We start with an antibody Fv sitting against a helix and the neighbouring loops of an IPExxxVDY family protein from a Flavobacteriales bacterium. Every structure and binding effect here is inferred by computation, and none is measured.

Here is the target: MYTLPLKKYKSLQLEADIELDIITIHAQIPPHFMAWCLDDTFSSIFVRQPELFSVSLPKDTESNHVEYYWNDVELSGQMWLIENKGDKGFLYAPKPRPDFWILMKNMEERVELENWIKKIQSISTVQTAYIFPKSKHGKLFWLKALSHL

And here is the starting design: VH: DVQLQESGPSLVKPSQTLSLTCSVTGDTIANKAWSWIRKFPGNRLEYMGYVFSSARLYYNPSLKSRISITRDTSKNQYYLDLNSVTTEDTATYYCANLLRNYWGQGTLVTVSA VL: DIVLTQSPATLSVTPGNSVSLSCRASQSVQQLLHWYQQKSHESPRLLIKYASTLESGIPSRFRGRGRGTRFRLSINSVETEDFGMYFCQQLYSEPYTFGGGTKLEIK

Computed backbone of the complex, before any changes:
């Protein structure tokens, strides 16, 4: 079996991911509490999805991850909150591992990323948060599996 | 300067509905979770539930279908309705926001014939 | 429901002495545990949030420790204003239950 070279995979992902902004969060709290804190801080409306976010990990392992979704109909914008650890593994295994992913599409009018990072970092239960650089978006093979995309 | 104030009757007859209002000033109730908590005689605290929106709320199973928590963002108020009360529902009722550490002063409701 | 068991139920202390109160959870609540003081006819007063963080305006003689299932609230050099009820509350899962309380009273 032959897989695509990494450079070609990154090329394809750059076209698919040009509209996403991505934040990682380091916080040792349950996902519903993370969603609660974010909703309180940003006036978001994260809704837990009834089905788990399912992805195929290396070693032919299917892993299920908690997912929250917010559709901002006024801006036609979308936001996902996804737990990095699932029942069978991690969406992103390299250390330092985040605990949560925030993924944003068409949220530019509502979200100023550096301000959001500062506010997330100020949440008492959050250790830190980072903007995940666009140059690394190609490493996130699971982005195409996002619901409502 | 956020203030929460409970209001409603101090005396309710058994089998009736206990209805309380929490009025919030100094902050908006929109997009936050707002709780009701009660304290029984004998200093036992019970978490009753919260409302965030009509689609996002929680009721303690111990209260089952007797409890309803609603809100009116235009008045900046949220409400407790507890149906079919008995003398065991006699308690001091508090409105609260747990993440923001906002608490009302509490209102004593006595259920008595 | 996560059950929080506080001990002792009553604690008698002479002002100036130090005390420690216990709260045990029936399952892990991580650090999502608050400590409150409640005096007669008052609303609960938050002392310690998230197990160990002192709330603004609370005297430094109060200190919280713990993670998981075992938590303690310490009061160094108890003052006369400290007498009253003390409750723990977990915020890990609904319902956000409280402990049964510890009454701190003068010896």
């Amino acid at each position: 079996m032959y897989t695509l070279p990494l450079k070609k995979y990154k090329s394809l992902q750059l076209e698919a991911d040009i509209e996403l902004d991505i934040i990682t969060i380091h916080a040792q709290i349950p996902p519903h509490f993370m969603a609660w804190c974010l909703d309180d801080t940003f006036s978001s409306i994260f809704v837990r999805q009834p089905e788990l976010f399912s992805v195929s990990l290396p070693k032919d392992t299917e892993s299920n991850h908690v997912e929250y979704y917010w559709n901002d109909v006024e801006l036609s914008g979308q936001m996902w909150l996804i737990e990095n650890k699932g029942d069978k593994g991690f969406l992103y295994a390299p250390k330092p591992r985040p605990d949560f992913w925030i993924l944003m599409k068409n949220m530019e009018e509502r979200v100023e990323l550096e301000n959001w990072i500062k506010k997330i970092q100020s949440i008492s239960t959050v250790q830190t948060a980072y903007i995940f650089p666009k140059s690394k978006h190609g490493k996130l093979f699971w982005l195409k599996a996002l619901s409502h995309l | 300067d956020v203030q929460l104030q409970e209001s409603g009757p101090s005396l309710v007859k058994p089998s009736q509905t206990l209805s309380l209002t929490c009025s919030v000033t100094g902050d908006t109730i929109a997009n936050k979770a707002w709780s009701w908590i009660r304290k029984f005689p004998g200093n036992r605290l019970e978490y009753m539930g919260y409302v965030f929106s009509s689609a996002r709320l929680y009721y303690n199973p111990s209260l089952k279908s007797r409890i309803s928590i609603t809100r009116d963002t235009s008045k900046n108020q949220y409400y407790l309705d507890l149906n079919s009360v008995t003398t065991e529902d006699t308690a001091t009722y508090y409105c609260a926001n747990l993440l923001r550490n906002y608490w009302g002063q509490g209102t004593l409701v006595t259920v008595s014939a | 429901d996560i059950v929080l068991t506080q001990s002792p139920a009553t604690l008698s202390v002479t002002p100036g002495n130090s005390v420690s109160l216990s709260c045990r959870a029936s399952q892990s609540v991580q650090q999502l545990l608050h400590w409150y003081q409640q005096k007669s006819h008052e609303s609960p007063r938050l002392l310690i949030k998230y197990a160990s963080t002192l709330e603004s305006g609370i005297p430094s003689r109060f200190r919280g420790r713990g993670r998981g299932t075992r938590f303690r609230l310490s009061i160094n050099s108890v003052e006369t204003e400290d007498f009253g009820m003390y409750f723990c509350q977990q915020l890990y899962s609904e319902p956000y239950t409280f402990g049964g309380g510890t009454k701190l009273e003068i010896k």

Numbering runs sequentially along each chain rather than by an antibody scheme. In the middle of the site, heavy Leu99 lies against the target's Phe33, Trp36, Cys37 and Asp40. Light Leu32, Tyr50 and Leu91 gather around that phenylalanine, while heavy Ala33 and light Leu91 and Tyr96 meet the tryptophan. Heavy Arg56 and Arg100 form salt bridges with target Asp39 and Asp40, respectively. We compare each new design with the baseline, meaning the best design so far.

Light Q30N, Y92W and P95N on this target: a probable improvement in predicted binding. Light Gln30 only grazes the target, whereas the shorter asparagine hydrogen-bonds to the backbone of target Gln28. At light 92, tryptophan keeps the backbone hydrogen bond to target His32 and spreads its larger ring over Ile29 as well as Pro30. Light 95 makes no lasting contact in either form. Nearby, light Glu94 and Tyr96 pick up target His32, though heavy Arg100 loses a hydrogen bond. Better coverage of this stretch plausibly helps, but we cannot credit any one substitution. All three enter the baseline.

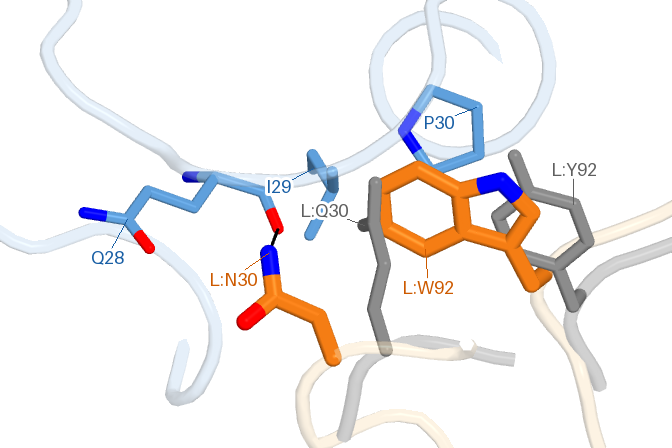
Light Y92W and Q30N beside target Gln28, Ile29 and Pro30, with old side chains in gray, new ones in orange and target residues in blue. Each close-up shows one of several predicted models, with close polar atoms joined by dashes; the text counts only contacts that most of the models share.

Carrying heavy N31S, the binder forms a predicted interaction that roughly matches the baseline's. The asparagine rests against target Ser43, and serine does the same while adding a hydrogen bond to its backbone. Such a bond competes with water, which may be why it buys so little. The baseline stays.

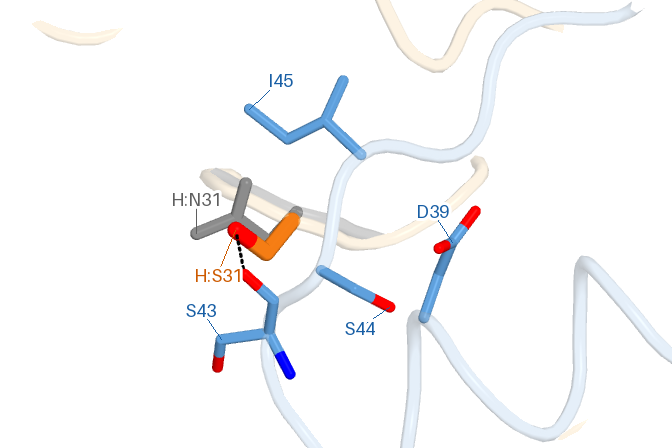
Heavy N31S beside target Asp39, Ser43, Ser44 and Ile45.

Provided heavy N31S and light Y96P are present together, the binder's hold is expected to tighten. The serine again bonds to the backbone of target Ser43. Proline gives up the tyrosine's contacts with target His32 and Trp36, and heavy Tyr50 now settles against that tryptophan, while light Asn30 loses its bond to the target backbone. Since the serine alone makes little difference, the proline appears to matter, at least in this pairing. Perhaps it reshapes its loop favorably; the contacts offer no clear explanation. We carry both forward.

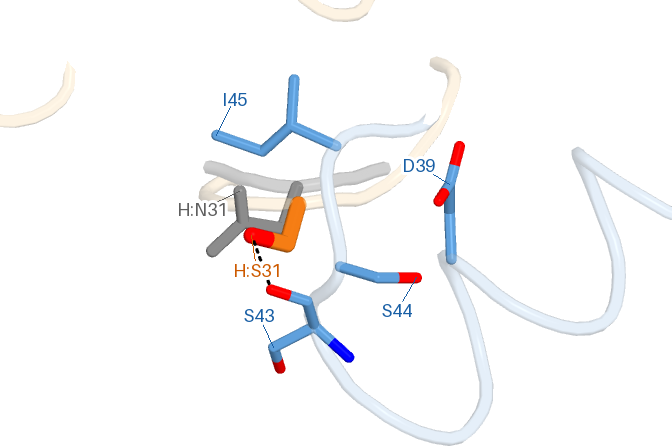
Heavy N31S in the paired design, with target Asp39, Ser43, Ser44 and Ile45.

Light L32I with S93N: a probable impairment of modelled binding. Light Leu32 touches target Ile29, Pro30 and Phe33, and isoleucine, which branches closer to the backbone, misses the proline. Light 93 goes from brushing target His32 to making a backbone hydrogen bond with it, while heavy Arg56 loses its bond to target Phe46. A poorer fit on the nonpolar patch is a reasonable guess, though either substitution could be responsible. We keep neither.

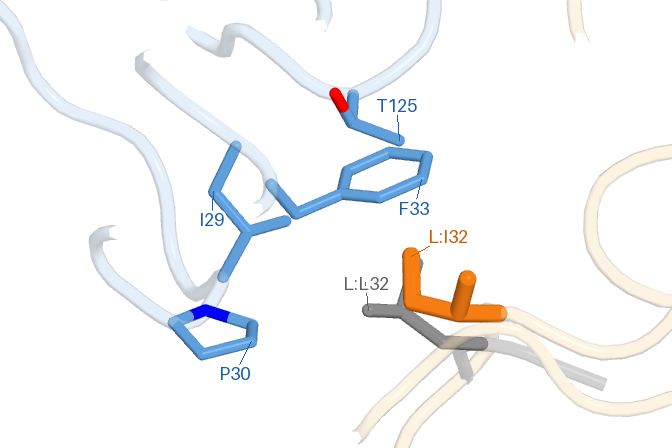
Light L32I among target Ile29, Pro30, Phe33 and Thr125.

Carrying light L32F and E94L, the binder forms an interaction predicted to be far weaker than the baseline's. Beforehand, light Leu32 sits on that nonpolar patch and light Glu94 lies against target His32. Afterwards the binder cannot be placed reliably, so we have no new contacts to read. A phenyl ring may be too bulky for the leucine's space, but replacing the glutamate could also contribute. Both are dropped.

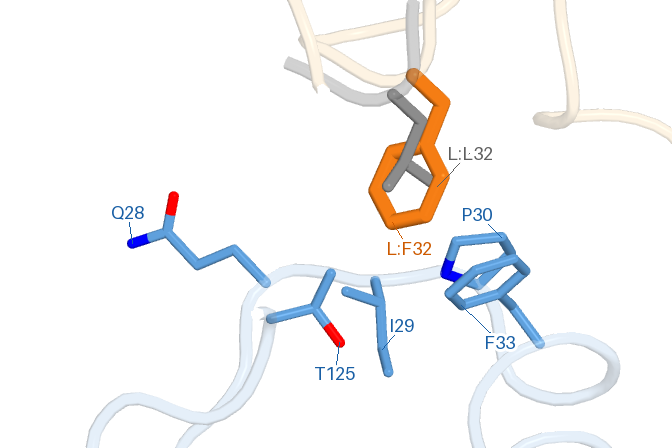
Light L32F with target Gln28, Ile29, Pro30, Phe33 and Thr125.

With light L32A alone, the binder's hold is expected to loosen sharply. Again the model yields no dependable arrangement, but this time a single substitution is responsible. Alanine's methyl group presumably cannot span target Ile29, Pro30 and Phe33 as leucine does. Taken with isoleucine and phenylalanine, this suggests that size and shape both matter here. Leucine stays.

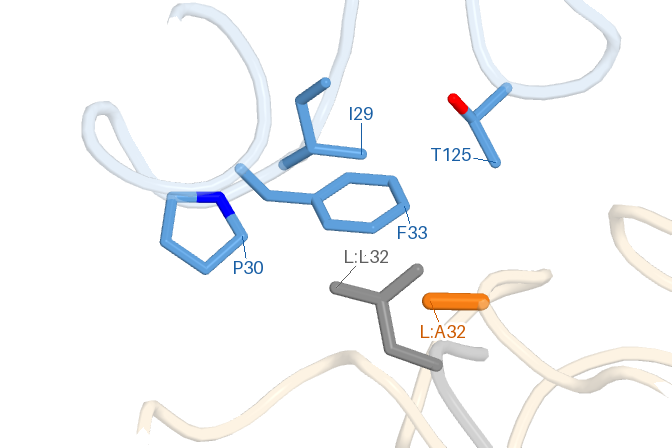
Light L32A facing target Ile29, Pro30, Phe33 and Thr125.

Heavy F52I on the target: probably a wash for predicted binding. The phenylalanine leans on target Asp39 and Ile45, while the smaller isoleucine only skims Trp36 and Asp39. Its neighbours seem to make up the difference, with heavy Ser53 taking over target Ile45 and heavy Ser31 and Arg56 gaining hydrogen bonds. The baseline is unchanged.

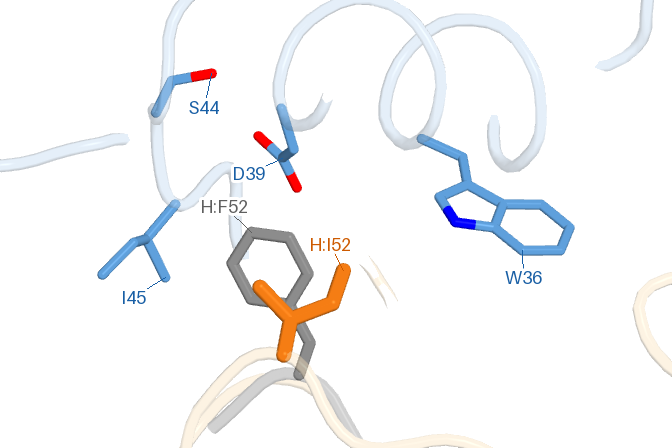
Heavy F52I near target Trp36, Asp39, Ser44 and Ile45.

Carrying heavy F52I and N101G along with light Q31K, the binder has a computed interaction about level with the baseline's. Isoleucine again makes only glancing contact, and heavy Lys32 now reaches target Asp40. Neither heavy 101 nor light 31 engages the target steadily, before or after, which may explain why extra flexibility at one and a positive charge at the other seem tolerated. None of the three is retained.

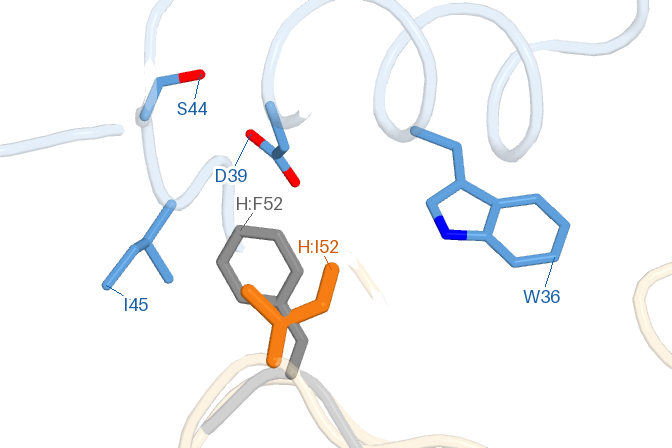
Heavy F52I in the triple substitution, with target Trp36, Asp39, Ser44 and Ile45.

Provided heavy Y50W is present, the binder's grip is expected to stay much as it is. Tyrosine and tryptophan both rest against target Trp36, and the larger ring finds no additional partner. One aromatic apparently serves about as well as the other, so the baseline keeps its tyrosine.

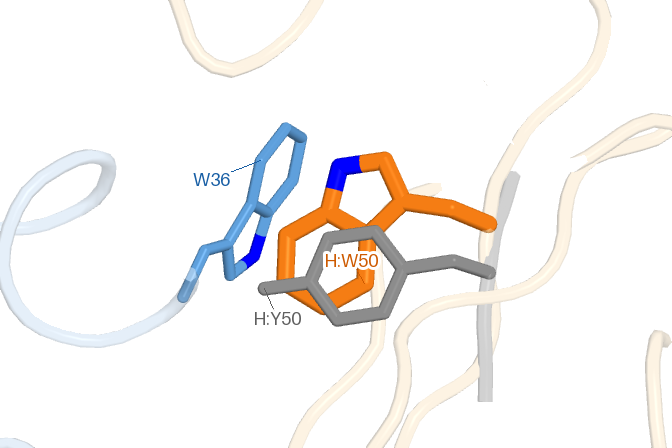
Heavy Y50W next to target Trp36.

Heavy R56D with light Y50F: probable impairment, and a large one, in predicted binding. Heavy Arg56 pairs with target Asp39 and hydrogen-bonds to the backbone of Phe46. Aspartate loses both links, hardly reaches the target, and brings a negative charge toward an acidic residue. Meanwhile light 50, stripped of its hydroxyl, keeps target Phe33 and Thr125 but loses Ser124. A new salt bridge from light Glu94 to target Arg48 evidently does not compensate. The charge reversal is a natural suspect, but we cannot separate the two substitutions, and both are discarded.

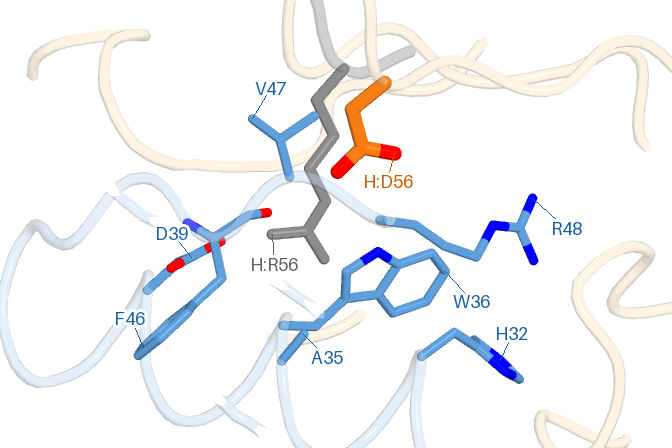
Heavy R56D with target residues including Asp39, Phe46, Val47 and Arg48.

Carrying heavy A33I and R100Y plus light L32I, the binder forms a modelled interaction much weaker than the baseline's. At heavy 33, isoleucine keeps alanine's contact with target Trp36 and adds a backbone hydrogen bond to Asp40. But at heavy 100, the neutral tyrosine forfeits arginine's salt bridge to that aspartate and finds no stable partner. Light Ile32 once more misses target Pro30. The lost charge pair probably matters, although this isoleucine has already appeared in a weaker prediction. We return to the baseline.

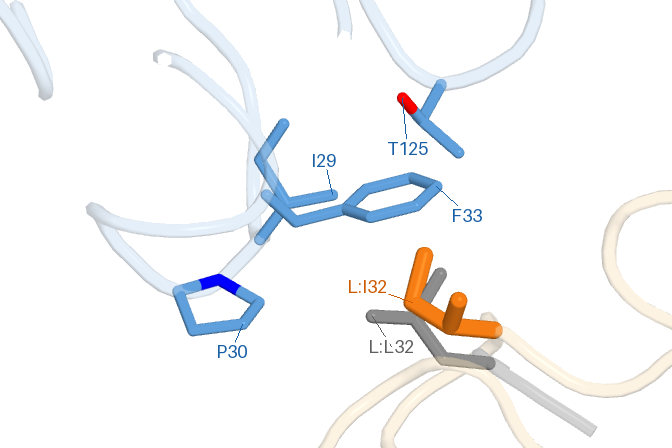
Light L32I in this design, beside target Ile29, Pro30, Phe33 and Thr125.

Provided heavy Y50N is present, the binder's hold is predicted to tighten. Where tyrosine presses on target Trp36, the small, polar asparagine scarcely reaches it. Heavy Phe52 leaves target Asp39 and Ile45 to lie against that tryptophan, and heavy Ser53 gains a hydrogen bond to the backbone of target Ser44. Heavy Arg56 loses its salt bridge along the way. One reading is that either large ring at heavy 50 takes up room that the neighbouring loop can use better. This design becomes the baseline.

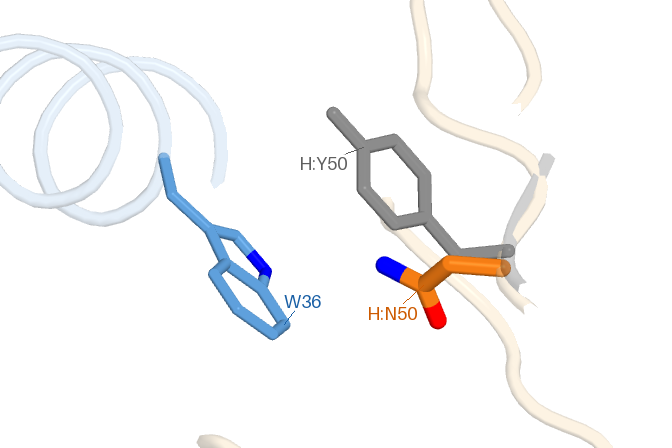
Heavy Y50N next to target Trp36.

Heavy R56W and L99Y on the target: a probable steep fall in computed affinity. In this baseline heavy Arg56 has no regular partner, and tryptophan merely brushes target Arg48. Heavy Leu99, however, fits against target Phe33, Trp36, Cys37 and Asp40, and tyrosine retains only the two aromatics. A long, flat ring may sit less snugly on the helix than a compact, branched side chain. That makes heavy 99 the likelier cause, though it is not tested alone. Neither substitution stays.

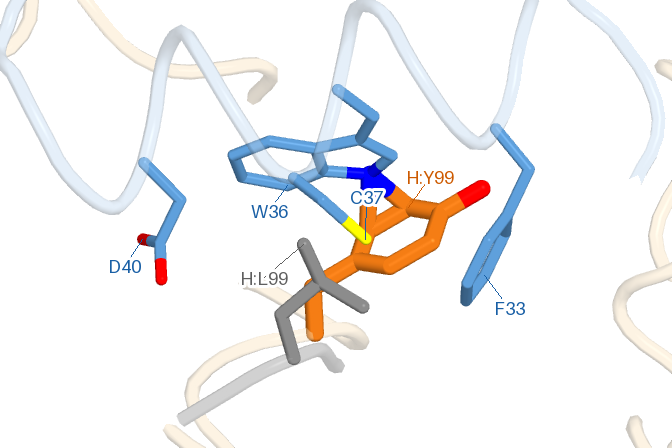
Heavy L99Y against target Phe33, Trp36, Cys37 and Asp40.

Carrying heavy R100K with light L91M and W92Y, the binder forms an interaction expected to be weaker than the baseline's. Lysine preserves the salt bridge to target Asp40 but lacks the bond to its backbone that arginine, with more hydrogen-bond donors, supplies. Returning light 92 to tyrosine gives up its contact with target Ile29. Methionine at light 91 keeps target Phe33 and adds Trp36, yet the losses appear to outweigh the gains. All three are set aside.

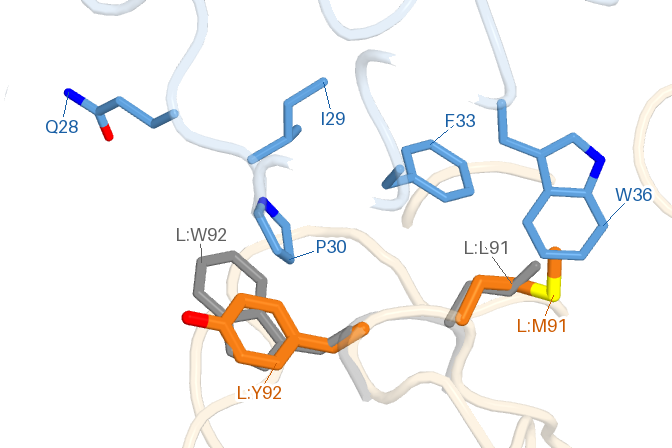
Light W92Y and L91M with target Gln28, Ile29, Pro30, Phe33 and Trp36.

With heavy S31L and R100Q and light E94T in place, the binder's hold is predicted to loosen. Leucine at heavy 31 makes fuller contact with target Ser43 than serine does, and threonine at light 94 keeps the contact with target His32. Glutamine at heavy 100 still hydrogen-bonds to target Asp40, but without a charge it cannot form the salt bridge. That is the most plausible cost, although the other substitutions may share in it. The baseline stands.

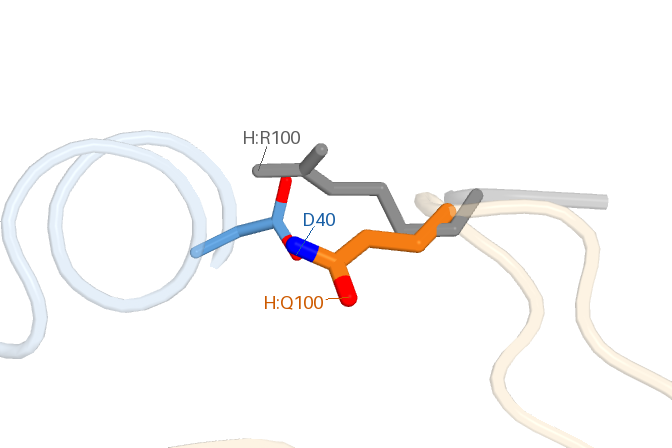
Heavy R100Q beside target Asp40.

The best design overall therefore carries heavy N31S and Y50N with light Q30N, Y92W, P95N and Y96P. It is predicted to bind far better than the starting design, and its interface is modelled with confidence.

Here is its sequence: VH: DVQLQESGPSLVKPSQTLSLTCSVTGDTIASKAWSWIRKFPGNRLEYMGNVFSSARLYYNPSLKSRISITRDTSKNQYYLDLNSVTTEDTATYYCANLLRNYWGQGTLVTVSA VL: DIVLTQSPATLSVTPGNSVSLSCRASQSVNQLLHWYQQKSHESPRLLIKYASTLESGIPSRFRGRGRGTRFRLSINSVETEDFGMYFCQQLWSENPTFGGGTKLEIK

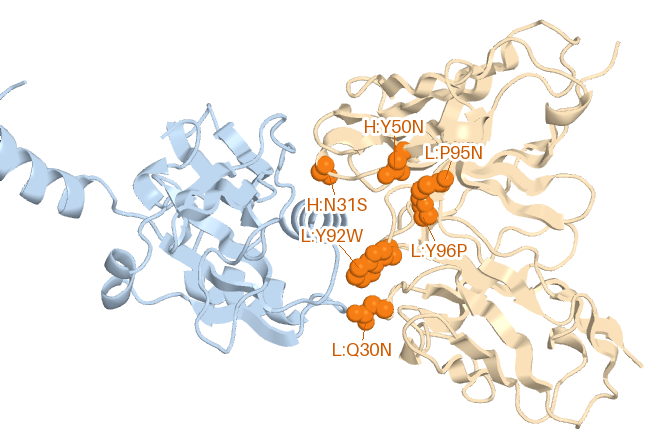
The whole final complex, with the target in pale blue, the binder in pale orange and the side chains that differ from the start as orange spheres.

So what does this target want from a binder? The predictions favor medium-sized nonpolar side chains around its Phe33, especially leucine at light 32 and, on less direct evidence, leucine at heavy 99, supported by light Tyr50 and Leu91. They favor arginine at heavy 100, where it can engage both the charge and the backbone of target Asp40. Every design replacing it fares worse, though each also carries other substitutions.

Along the target's stretch from Gln28 to His32, the preferred combination has a broad tryptophan at light 92 and a short hydrogen-bonding asparagine at light 30. Around target Trp36, the predictions lean toward less bulk, with asparagine at heavy 50 and proline at light 96, leaving the ring to heavy Ala33, Phe52 and Leu99.

They argue most directly against shrinking light 32 to alanine, and more tentatively against reshaping it, putting a ring at heavy 99, removing the charge at heavy 100, or combining an acid at heavy 56 with loss of the light Tyr50 hydroxyl. And an extra contact is no guarantee: the predictions favor keeping the central fit and the Asp40 charge pair over collecting hydrogen bonds at the edges.